# Mutating an antibody Fv against the RNA polymerase subunit Rpo4

The target was Rpo4, a subunit of DNA-directed RNA polymerase from the TACK group of archaea. Its binding site comprised two helical stretches and neighbouring loops, with charged side chains interspersed among hydrophobic ones.

Target sequence: MSFKVLSKKPITIHEAKEMLAKAVEGMDLESDQLLLRTLDYLSKFSKIDGQTARRIVERLVAEVELTEEEAVEVVNILPGTVEELRTITNGWRKMMKTETLEKILHILAEETGKKS

Starting Fv: VH: EVQLQQSGPELVQPGASVKISCKTSGYTLYVYEMHWVKQSHGKSLEWIGGINYGNGETSYKQSFKDKATLTVDKSSSTAYMELNSLTSEDSAVYYCATGNLAYWGQGTLVTVSA VL: DILLTQSPAILSVSPGERVSFSCRASQSVYLFLHWFQQRINGSPRLLIEYAKFSFSGIPSRFSGSGSGTDFTLTINSVESEDIADYYCQQSWLMPLTFGSGTKLEIK

A model of the two together, with the target as the first chain:
Amino acid sequence: MSFKVLSKKPITIHEAKEMLAKAVEGMDLESDQLLLRTLDYLSKFSKIDGQTARRIVERLVAEVELTEEEAVEVVNILPGTVEELRTITNGWRKMMKTETLEKILHILAEETGKKS
Amino acid sequence: EVQLQQSGPELVQPGASVKISCKTSGYTLYVYEMHWVKQSHGKSLEWIGGINYGNGETSYKQSFKDKATLTVDKSSSTAYMELNSLTSEDSAVYYCATGNLAYWGQGTLVTVSA
Amino acid sequence: DILLTQSPAILSVSPGERVSFSCRASQSVYLFLHWFQQRINGSPRLLIEYAKFSFSGIPSRFSGSGSGTDFTLTINSVESEDIADYYCQQSWLMPLTFGSGTKLEIK
Repeated sequence: MSFKVLSKKPITIHEAKEMLAKAVEGMDLESDQLLLRTLDYLSKFSKIDGQTARRIVERLVAEVELTEEEAVEVVNILPGTVEELRTITNGWRKMMKTETLEKILHILAEETGKKS
Repeated sequence: EVQLQQSGPELVQPGASVKISCKTSGYTLYVYEMHWVKQSHGKSLEWIGGINYGNGETSYKQSFKDKATLTVDKSSSTAYMELNSLTSEDSAVYYCATGNLAYWGQGTLVTVSA
Repeated sequence: DILLTQSPAILSVSPGERVSFSCRASQSVYLFLHWFQQRINGSPRLLIEYAKFSFSGIPSRFSGSGSGTDFTLTINSVESEDIADYYCQQSWLMPLTFGSGTKLEIK
């Protein structure tokens, strides 16, 4: 019997953290606090919940026409400046206009509650 | 054992600034972030922000973003919080605490005179 | 911001009694809920991390339970040195937030 991969959907680190947190909630962790401390440490790189992260990814795909992989990369980092965003986009082998980068930052600011 | 020593109490006038220090000793490899917490008299604890010792990255509660500035000096294992444009509402005890709030300083009382 | 609601505001018990502190979160924080003790004129002291794990050096009479939105701190036999304020705190999402506290009094 064979199977087909119907889709591969990249997830953000914010979504991955939430999935792991749900999984460990039901586990017997009597002496295994290291996993929880690792997840808590990773939250410093994940400042938003998984639902917010997915919503941003979908907006970047629909409104900016990024691929899902590109959108996930942006959301994992949550850049605050055009310069930071260019560091991310330089690896995409695409020409990115400054106004497009500013649109990305605007979407990030709206969804995270930042005003800048 | 990790110990956090904060600078002493401050009595200041409205509009002034203060800079509170928090020196870490003991298990320095355990400390990767420093957090700051405000406690007004008779009130609960309020997180102000945190700073990463390694790269200096900060995060702030939105209400403190224009009030507080967090910095670190890695060579002296000292974190700092500067509070600007002080008003009577800033009068409180301010604590520093290590990552996951496991170890706390003794607190620094800031009193803004009327 | 995740709101943590502690009840009651004041607990008054006799020495040796069992007491429980309640903390309710406005959304799931999974196991990322911690308990602190603050004695008068003292700094907060971490008691329980990740809902149920005692921090180093904490007396065994302190225990924690719960997950998601409903959490409990229990002292199974209250001692006079336990007179303090007790706070819950979540680390699931920024900003970190604390409950309003429960004051423990000994009759």

All structures and binding effects were computational predictions, not experimental measurements. Antibody residues are marked HC (heavy chain) or LC (light chain) and numbered sequentially along each chain; unmarked residues belong to the target.

Initially, the LC made most of the contacts, spanning Lys17 to Asp49, while HC Glu33 formed a salt bridge with Lys44. Each trial mutated the best design so far, called the template.

## Trial 1: LC p.Trp92Gln

In the LC p.Trp92Gln variant, predicted recognition of the target was poorer than in the template. LC Trp92, in CDR-L3, had lain against Lys17, Glu18 and Ala21 and made a backbone hydrogen bond to Lys17. With glutamine, no reliable binding mode emerged, suggesting that this helical surface needed the broad indole ring.

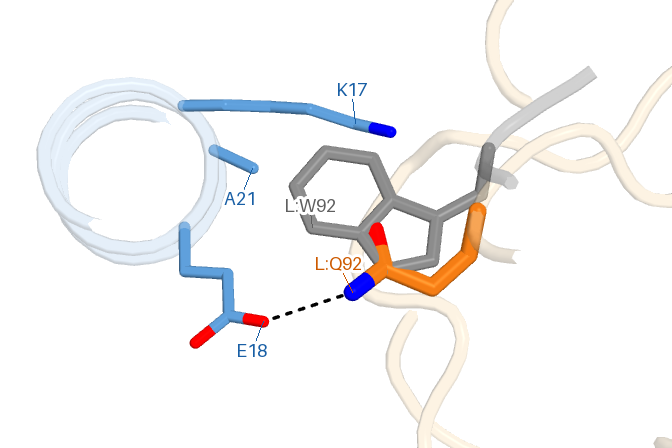
LC p.Trp92Gln beside Lys17, Glu18 and Ala21, with the old side chain gray, the new one orange and target residues blue. Dashes in these pictures mark polar contacts in a single prediction; the discussion ignores those that don't recur across predictions.

## Trial 2: HC p.Tyr32Trp, p.Glu33Phe, p.Ser59Tyr and p.Asn100Tyr

The computed binding outcome for these mutations, relative to the template, was a loss. HC Trp32 reached Tyr41, HC Tyr59 met Lys47 and the Lys44 backbone, and HC Tyr100 engaged Asp40, Tyr41 and the Arg37 backbone. However, HC Phe33 could only rest against Lys44, and the lost salt bridge may have outweighed the added aromatic contacts.

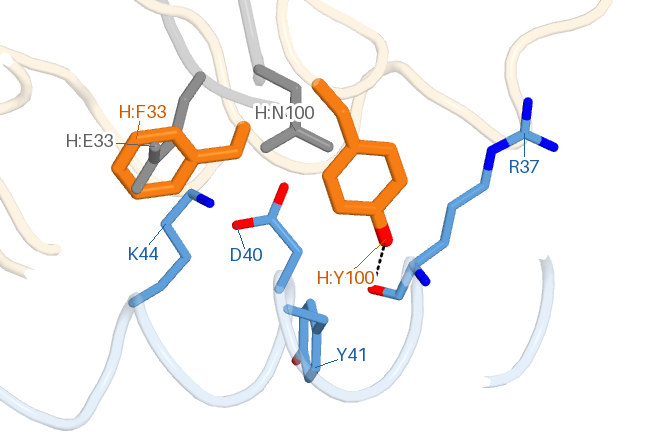
HC p.Asn100Tyr and p.Glu33Phe with Arg37, Asp40, Tyr41 and Lys44.

## Trial 3: HC p.Ser59Tyr

Variant HC p.Ser59Tyr was predicted to preserve affinity. The CDR-H2 serine had made no stable contact, and the tyrosine leaned on Lys44 without evident benefit. This mutation alone therefore did not account for the preceding loss. The template was unchanged.

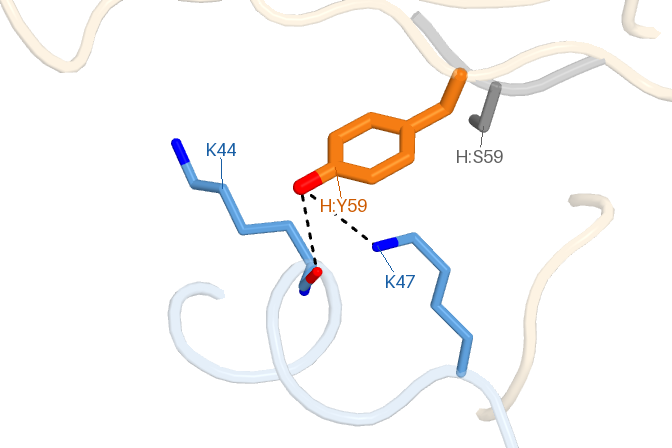
HC p.Ser59Tyr with Lys44 and Lys47.

## Trial 4: LC p.Leu31Trp

With LC p.Leu31Trp, modelled recognition was far poorer than in the template. The CDR-L1 leucine had fitted against Glu25 and Leu36, whereas the tryptophan variant could not be placed with confidence. The space between the helices was probably too tight for a large ring.

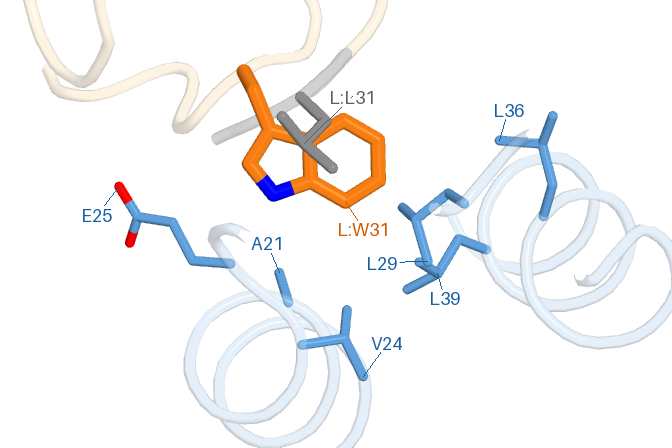
LC p.Leu31Trp among Ala21, Val24, Glu25, Leu29, Leu36 and Leu39.

## Trial 5: HC p.Tyr32Asp, p.Glu33Asp and p.Asn52Leu

Against the template, the predicted outcome for this combination was a gain. HC Leu52, in CDR-H2, settled against Lys44 and Phe45, where asparagine had made no lasting contact. HC Glu57 and HC Ser59 also reached Phe45, and LC Glu49 hydrogen-bonded to Gln33. Neither CDR-H1 aspartate held a steady contact, so the Lys44 salt bridge was lost. Covering Phe45 plausibly compensated, although no mutation was tested alone. This variant became the template.

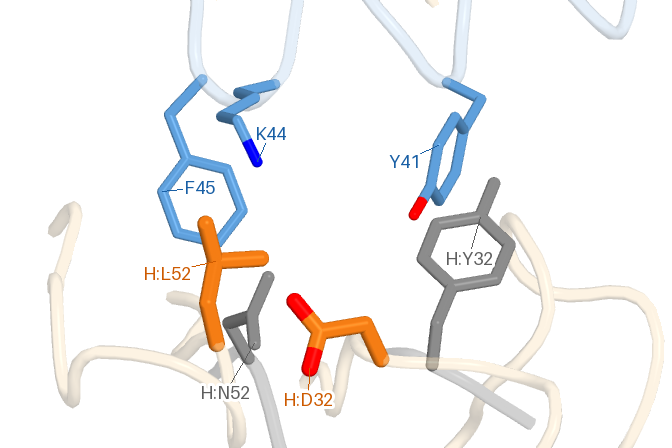
HC p.Asn52Leu and p.Tyr32Asp with Tyr41, Lys44 and Phe45.

## Trial 6: HC p.His35Tyr and p.Ser59Tyr; LC p.Phe53Arg and p.Ser91Tyr

This variant was predicted to lower affinity. LC Tyr91 touched Ser43 but lacked the serine's hydrogen bond to Asp40, and LC Arg53 lay on Leu36 instead of Asp32 and Gln33. HC Tyr59 left Phe45 for Lys47, while HC Tyr35 made no stable contact. The Fv shifted and HC Glu57 also lost Phe45, so reduced coverage of that ring may have contributed.

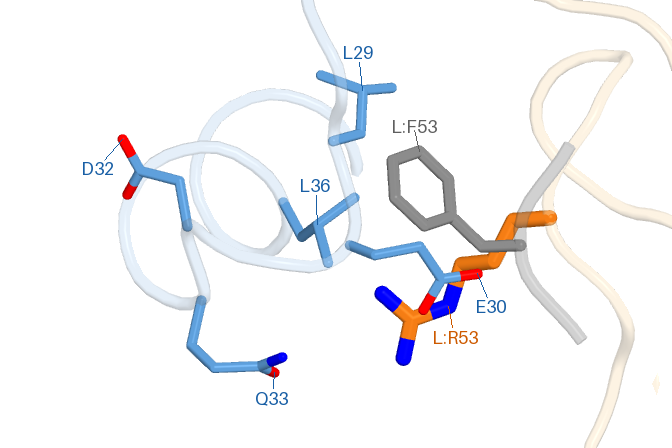
LC p.Phe53Arg with Leu29, Glu30, Asp32, Gln33 and Leu36.

## Trial 7: HC p.Gly50Arg, p.Leu52Arg and p.Ser59Asn; LC p.Phe32Tyr

Here, predicted recognition fell below that of the template. HC Arg52 retained Phe45 and hydrogen-bonded to the Lys44 backbone, but HC Asn59 lost Phe45, and HC Arg50 brought positive charge close to Lys47. LC Phe32 had contacted Lys17, Ala21, Leu36, Leu39 and Asp40; in the shifted complex, tyrosine kept only Lys17. Both repulsion and lost hydrophobic packing were plausible causes.

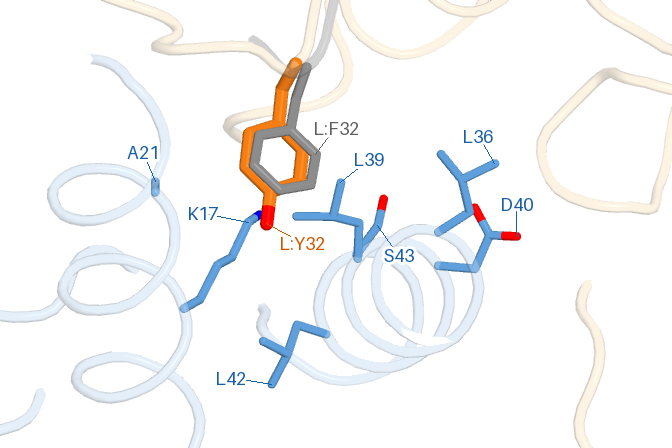
LC p.Phe32Tyr with Lys17, Ala21, Leu36, Leu39, Asp40 and Ser43.

## Trial 8: LC p.Tyr30Val

The computed outcome for LC p.Tyr30Val was essentially a wash. The CDR-L1 tyrosine had hydrogen-bonded to Glu18 and covered Ala21, Lys22 and Glu25, whereas valine only grazed Ala21. The Fv repositioned, and new contacts, including a hydrogen bond from HC Asn100 to Asp40, may have offset the loss. The template kept its tyrosine.

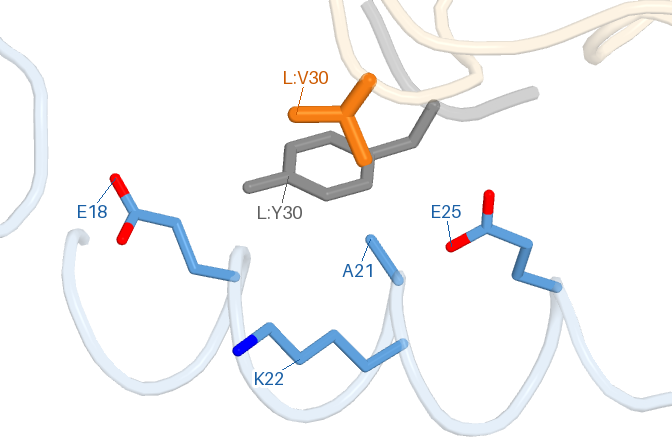
LC p.Tyr30Val with Glu18, Ala21, Lys22 and Glu25.

## Trial 9: LC p.Met94Val

Variant LC p.Met94Val was predicted to enhance affinity. Like methionine, this CDR-L3 valine contacted Phe45 and Lys47 and made a backbone-to-backbone hydrogen bond with Ser46. Packing against Ser46 passed to LC Leu93, and HC Asp33 gained a salt bridge with Lys44. The compact, β-branched side chain may have favoured an extended backbone and a closer fit. The mutation was carried forward.

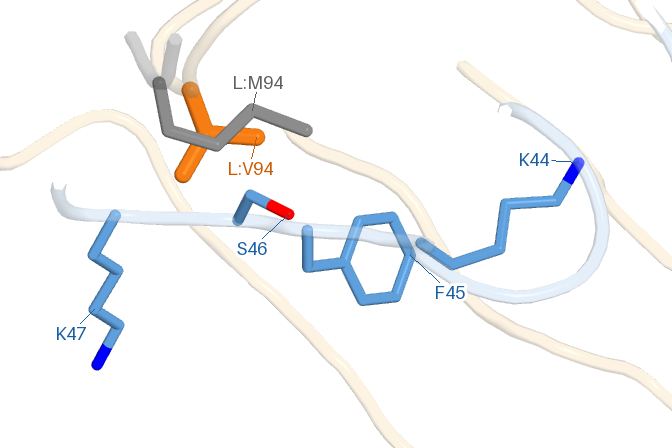
LC p.Met94Val with Lys44, Phe45, Ser46 and Lys47.

## Trial 10: HC p.Gly54Glu; LC p.Ser54Arg and p.Leu96Trp

In this variant, modelled recognition was about equal to that of the template. Of the original residues, only LC Ser54 had even brushed the target, at Gln33, and none of the replacements engaged it steadily. These positions appeared peripheral, and the mutations were not retained.

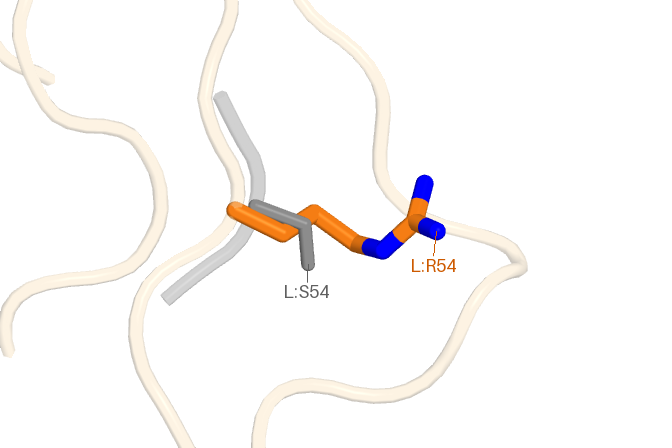
LC p.Ser54Arg, with no target residue near enough to be drawn.

## Trial 11: HC p.Tyr30Trp and p.Gly50Ala; LC p.Leu31Phe and p.Leu93Ile

The predicted outcome for this set was a large loss. In the template, HC Tyr30 had contacted Leu34 and HC Gly50 had skimmed Phe45. LC Leu31 had fitted against Val24, Glu25 and Leu36, and LC Leu93 against Ser46 and Ile48. The variant yielded no dependable complex. An aromatic ring at LC position 31 was a likely culprit, given trial 4, but the other mutations could not be excluded.

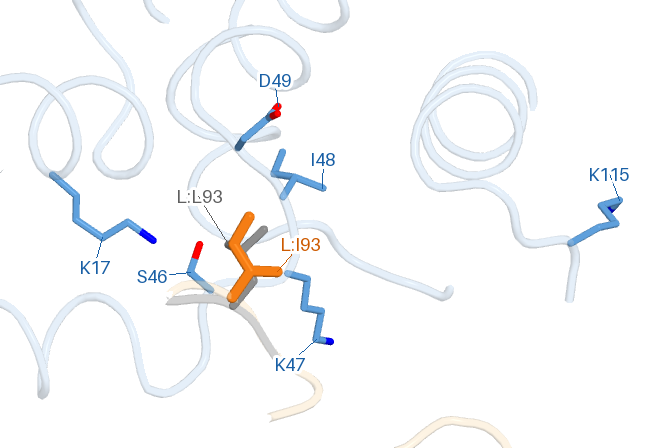
LC p.Leu93Ile with Lys17, Ser46, Lys47, Ile48 and Asp49.

## Trial 12: LC p.Lys52Arg

Variant LC p.Lys52Arg was expected to leave affinity about unchanged. The CDR-L2 lysine had formed a salt bridge with Asp28 and a hydrogen bond to the Met27 backbone; arginine only brushed Glu25 and Met27. Those bonds apparently contributed little, as is common for solvent-exposed pairs. The template stood.

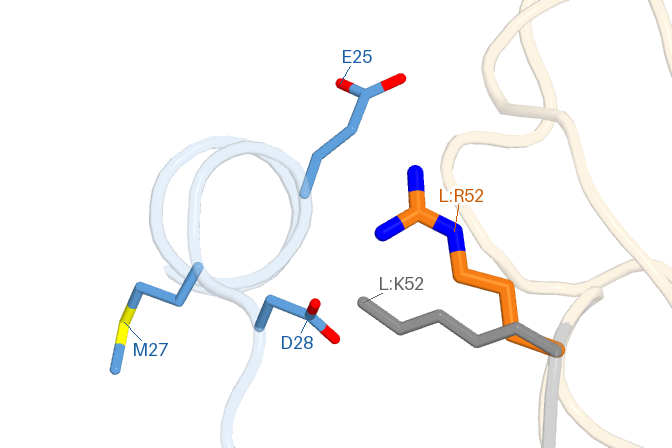
LC p.Lys52Arg with Glu25, Met27 and Asp28.

## Trial 13: HC p.Gly99Asn; LC p.Lys52Arg, p.Phe53Thr and p.Leu96Trp

With these mutations, predicted recognition improved over the template. LC Thr53 rested on Glu30 instead of Asp32 and Gln33, and LC Arg52 now hydrogen-bonded to the backbone of Glu25 and Met27. LC Trp96 grazed Ser43 and Lys44, while HC Asn99 made no stable contact.

Elsewhere, HC Asp32 formed a salt bridge with Lys44, and HC Asn100 hydrogen-bonded to Ser43 and the Asp40 backbone, although some packing on Leu36 and Lys44 was lost. The polar network may explain the gain, but no single mutation could be credited. All four entered the template.

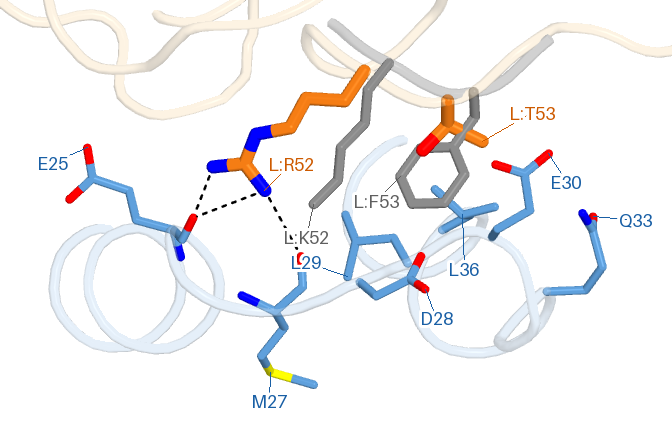
LC p.Phe53Thr and p.Lys52Arg with Glu25, Met27, Asp28, Leu29, Glu30 and Leu36.

## Trial 14: HC p.Asn100Ile; LC p.Tyr50Lys and p.Thr53Met

Relative to the template, the computed outcome was a loss. HC Ile100, in CDR-H3, still touched Asp40 but lacked the asparagine's hydrogen bonds to Asp40, Ser43 and Lys44. LC Lys50 formed a salt bridge with Asp40, replacing a tyrosine that had both hydrogen-bonded to it and covered Leu36 and Leu39. LC Met53 moved from Glu30 to Leu29 and Leu36. The new contacts apparently could not replace the old network.

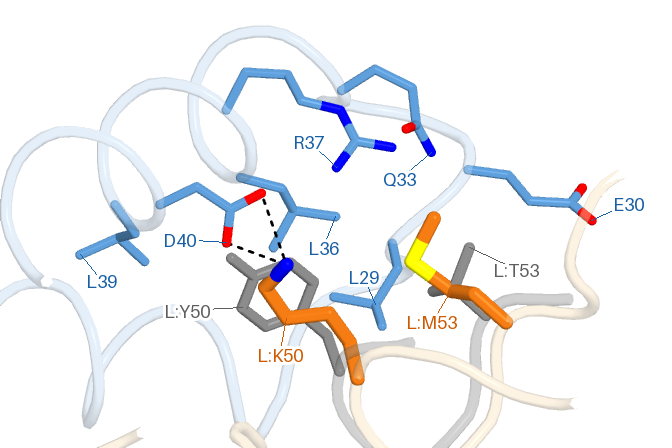
LC p.Tyr50Lys and p.Thr53Met with Leu29, Glu30, Leu36, Leu39 and Asp40.

## Trial 15: HC p.Ser59Gly; LC p.Ser54Arg and p.Leu93Tyr

This variant was predicted to lower affinity sharply. LC Leu93 had lain against Ser46, Ile48 and Asp49, but tyrosine found no stable contact, nor did LC Arg54. HC Gly59 scarcely reached Phe45. The Fv shifted, breaking the salt bridge between HC Asp32 and Lys44. Since LC p.Ser54Arg had been tolerated in trial 10, the other two mutations were likelier causes.

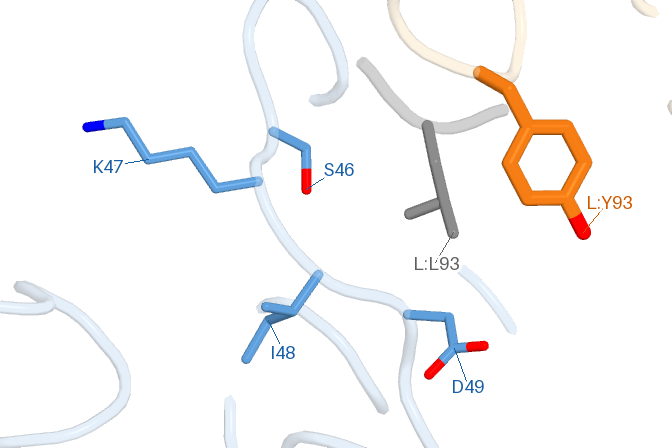
LC p.Leu93Tyr with Ser46, Lys47, Ile48 and Asp49.

## Trial 16: HC p.Glu57Asp; LC p.Thr53Phe, p.Val94Leu and p.Trp96Leu

Modelled recognition by this variant was much poorer than by the template. The shorter HC Asp57 hardly reached Phe45, LC Phe53 returned to Asp32 and Gln33, and LC Leu96 made no steady contact. LC Leu94 kept the valine's contacts and added packing on Ser46. However, HC Asn100 lost Asp40 and HC Asp33 no longer packed against Lys44, suggesting that the polar centre had loosened. These changes did not fully explain so large a loss.

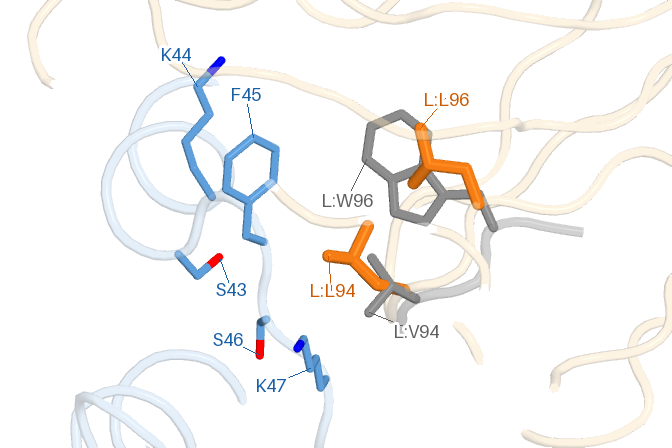
LC p.Val94Leu and p.Trp96Leu with Ser43, Lys44, Phe45, Ser46 and Lys47.

## Trial 17: HC p.Asp32Gly, p.Gly50Arg and p.Asn100Gly; LC p.Thr53Val

The predicted outcome, against the template, was a large loss. The glycines removed the salt bridge from HC position 32 to Lys44 and the hydrogen bonds from HC position 100. HC Arg50 bonded to the Lys44 backbone but again approached Lys47. HC Glu57 paired with that lysine and, like HC Ser59, left Phe45. Added packing by LC Val53 on Leu29 and Leu36 was apparently too little to compensate.

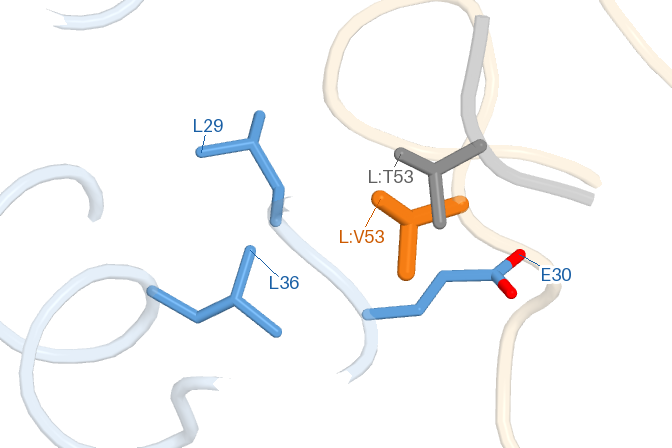
LC p.Thr53Val with Leu29, Glu30 and Leu36.

## The resulting design

The best design came from trial 13. It carried HC p.Tyr32Asp, p.Glu33Asp, p.Asn52Leu and p.Gly99Asn, with LC p.Lys52Arg, p.Phe53Thr, p.Met94Val and p.Leu96Trp. It was predicted to bind far better than the starting Fv, through a confidently modelled interface.

Final Fv: VH: EVQLQQSGPELVQPGASVKISCKTSGYTLYVDDMHWVKQSHGKSLEWIGGILYGNGETSYKQSFKDKATLTVDKSSSTAYMELNSLTSEDSAVYYCATNNLAYWGQGTLVTVSA VL: DILLTQSPAILSVSPGERVSFSCRASQSVYLFLHWFQQRINGSPRLLIEYARTSFSGIPSRFSGSGSGTDFTLTINSVESEDIADYYCQQSWLVPWTFGSGTKLEIK

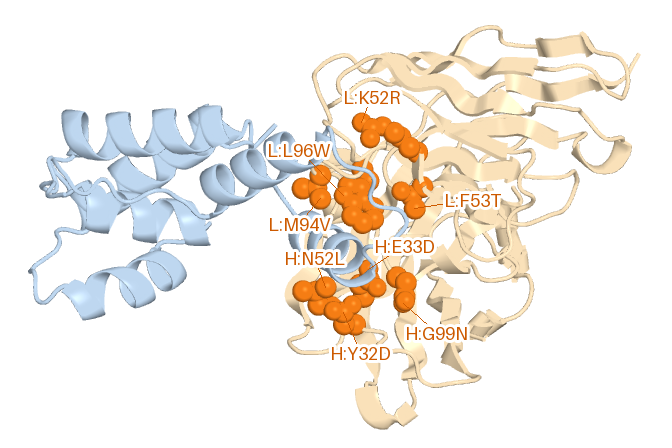
The final complex, with the target pale blue, the Fv pale orange and side chains that differ from the start as orange spheres.

## What the predictions favoured for Rpo4

Along the helices, the predictions favoured a broad aromatic at LC Trp92, over Lys17 to Ala21, and a medium aliphatic side chain at LC Leu31. LC Phe32 and LC Tyr50 covered Leu39, with the tyrosine also hydrogen-bonding to Asp40. LC Tyr30 and LC position 52 were more forgiving than their contacts implied.

Around Asp40, Ser43 and Lys44, the preferred partners were polar: acidic residues at HC positions 32 and 33, and a hydrogen-bonding amide at HC Asn100. The following loop suited close packing, with HC Leu52, HC Glu57 and HC Ser59 around Phe45, LC Leu93 against Ile48, and compact LC Val94 paired with the Ser46 backbone.

The predictions disfavoured aromatics at LC position 31 and glutamine at LC position 92. Variants that placed arginine near Lys47, uncovered Phe45, or replaced HC Asn100 or LC Leu93 also fared worse, although that evidence came from combined mutations.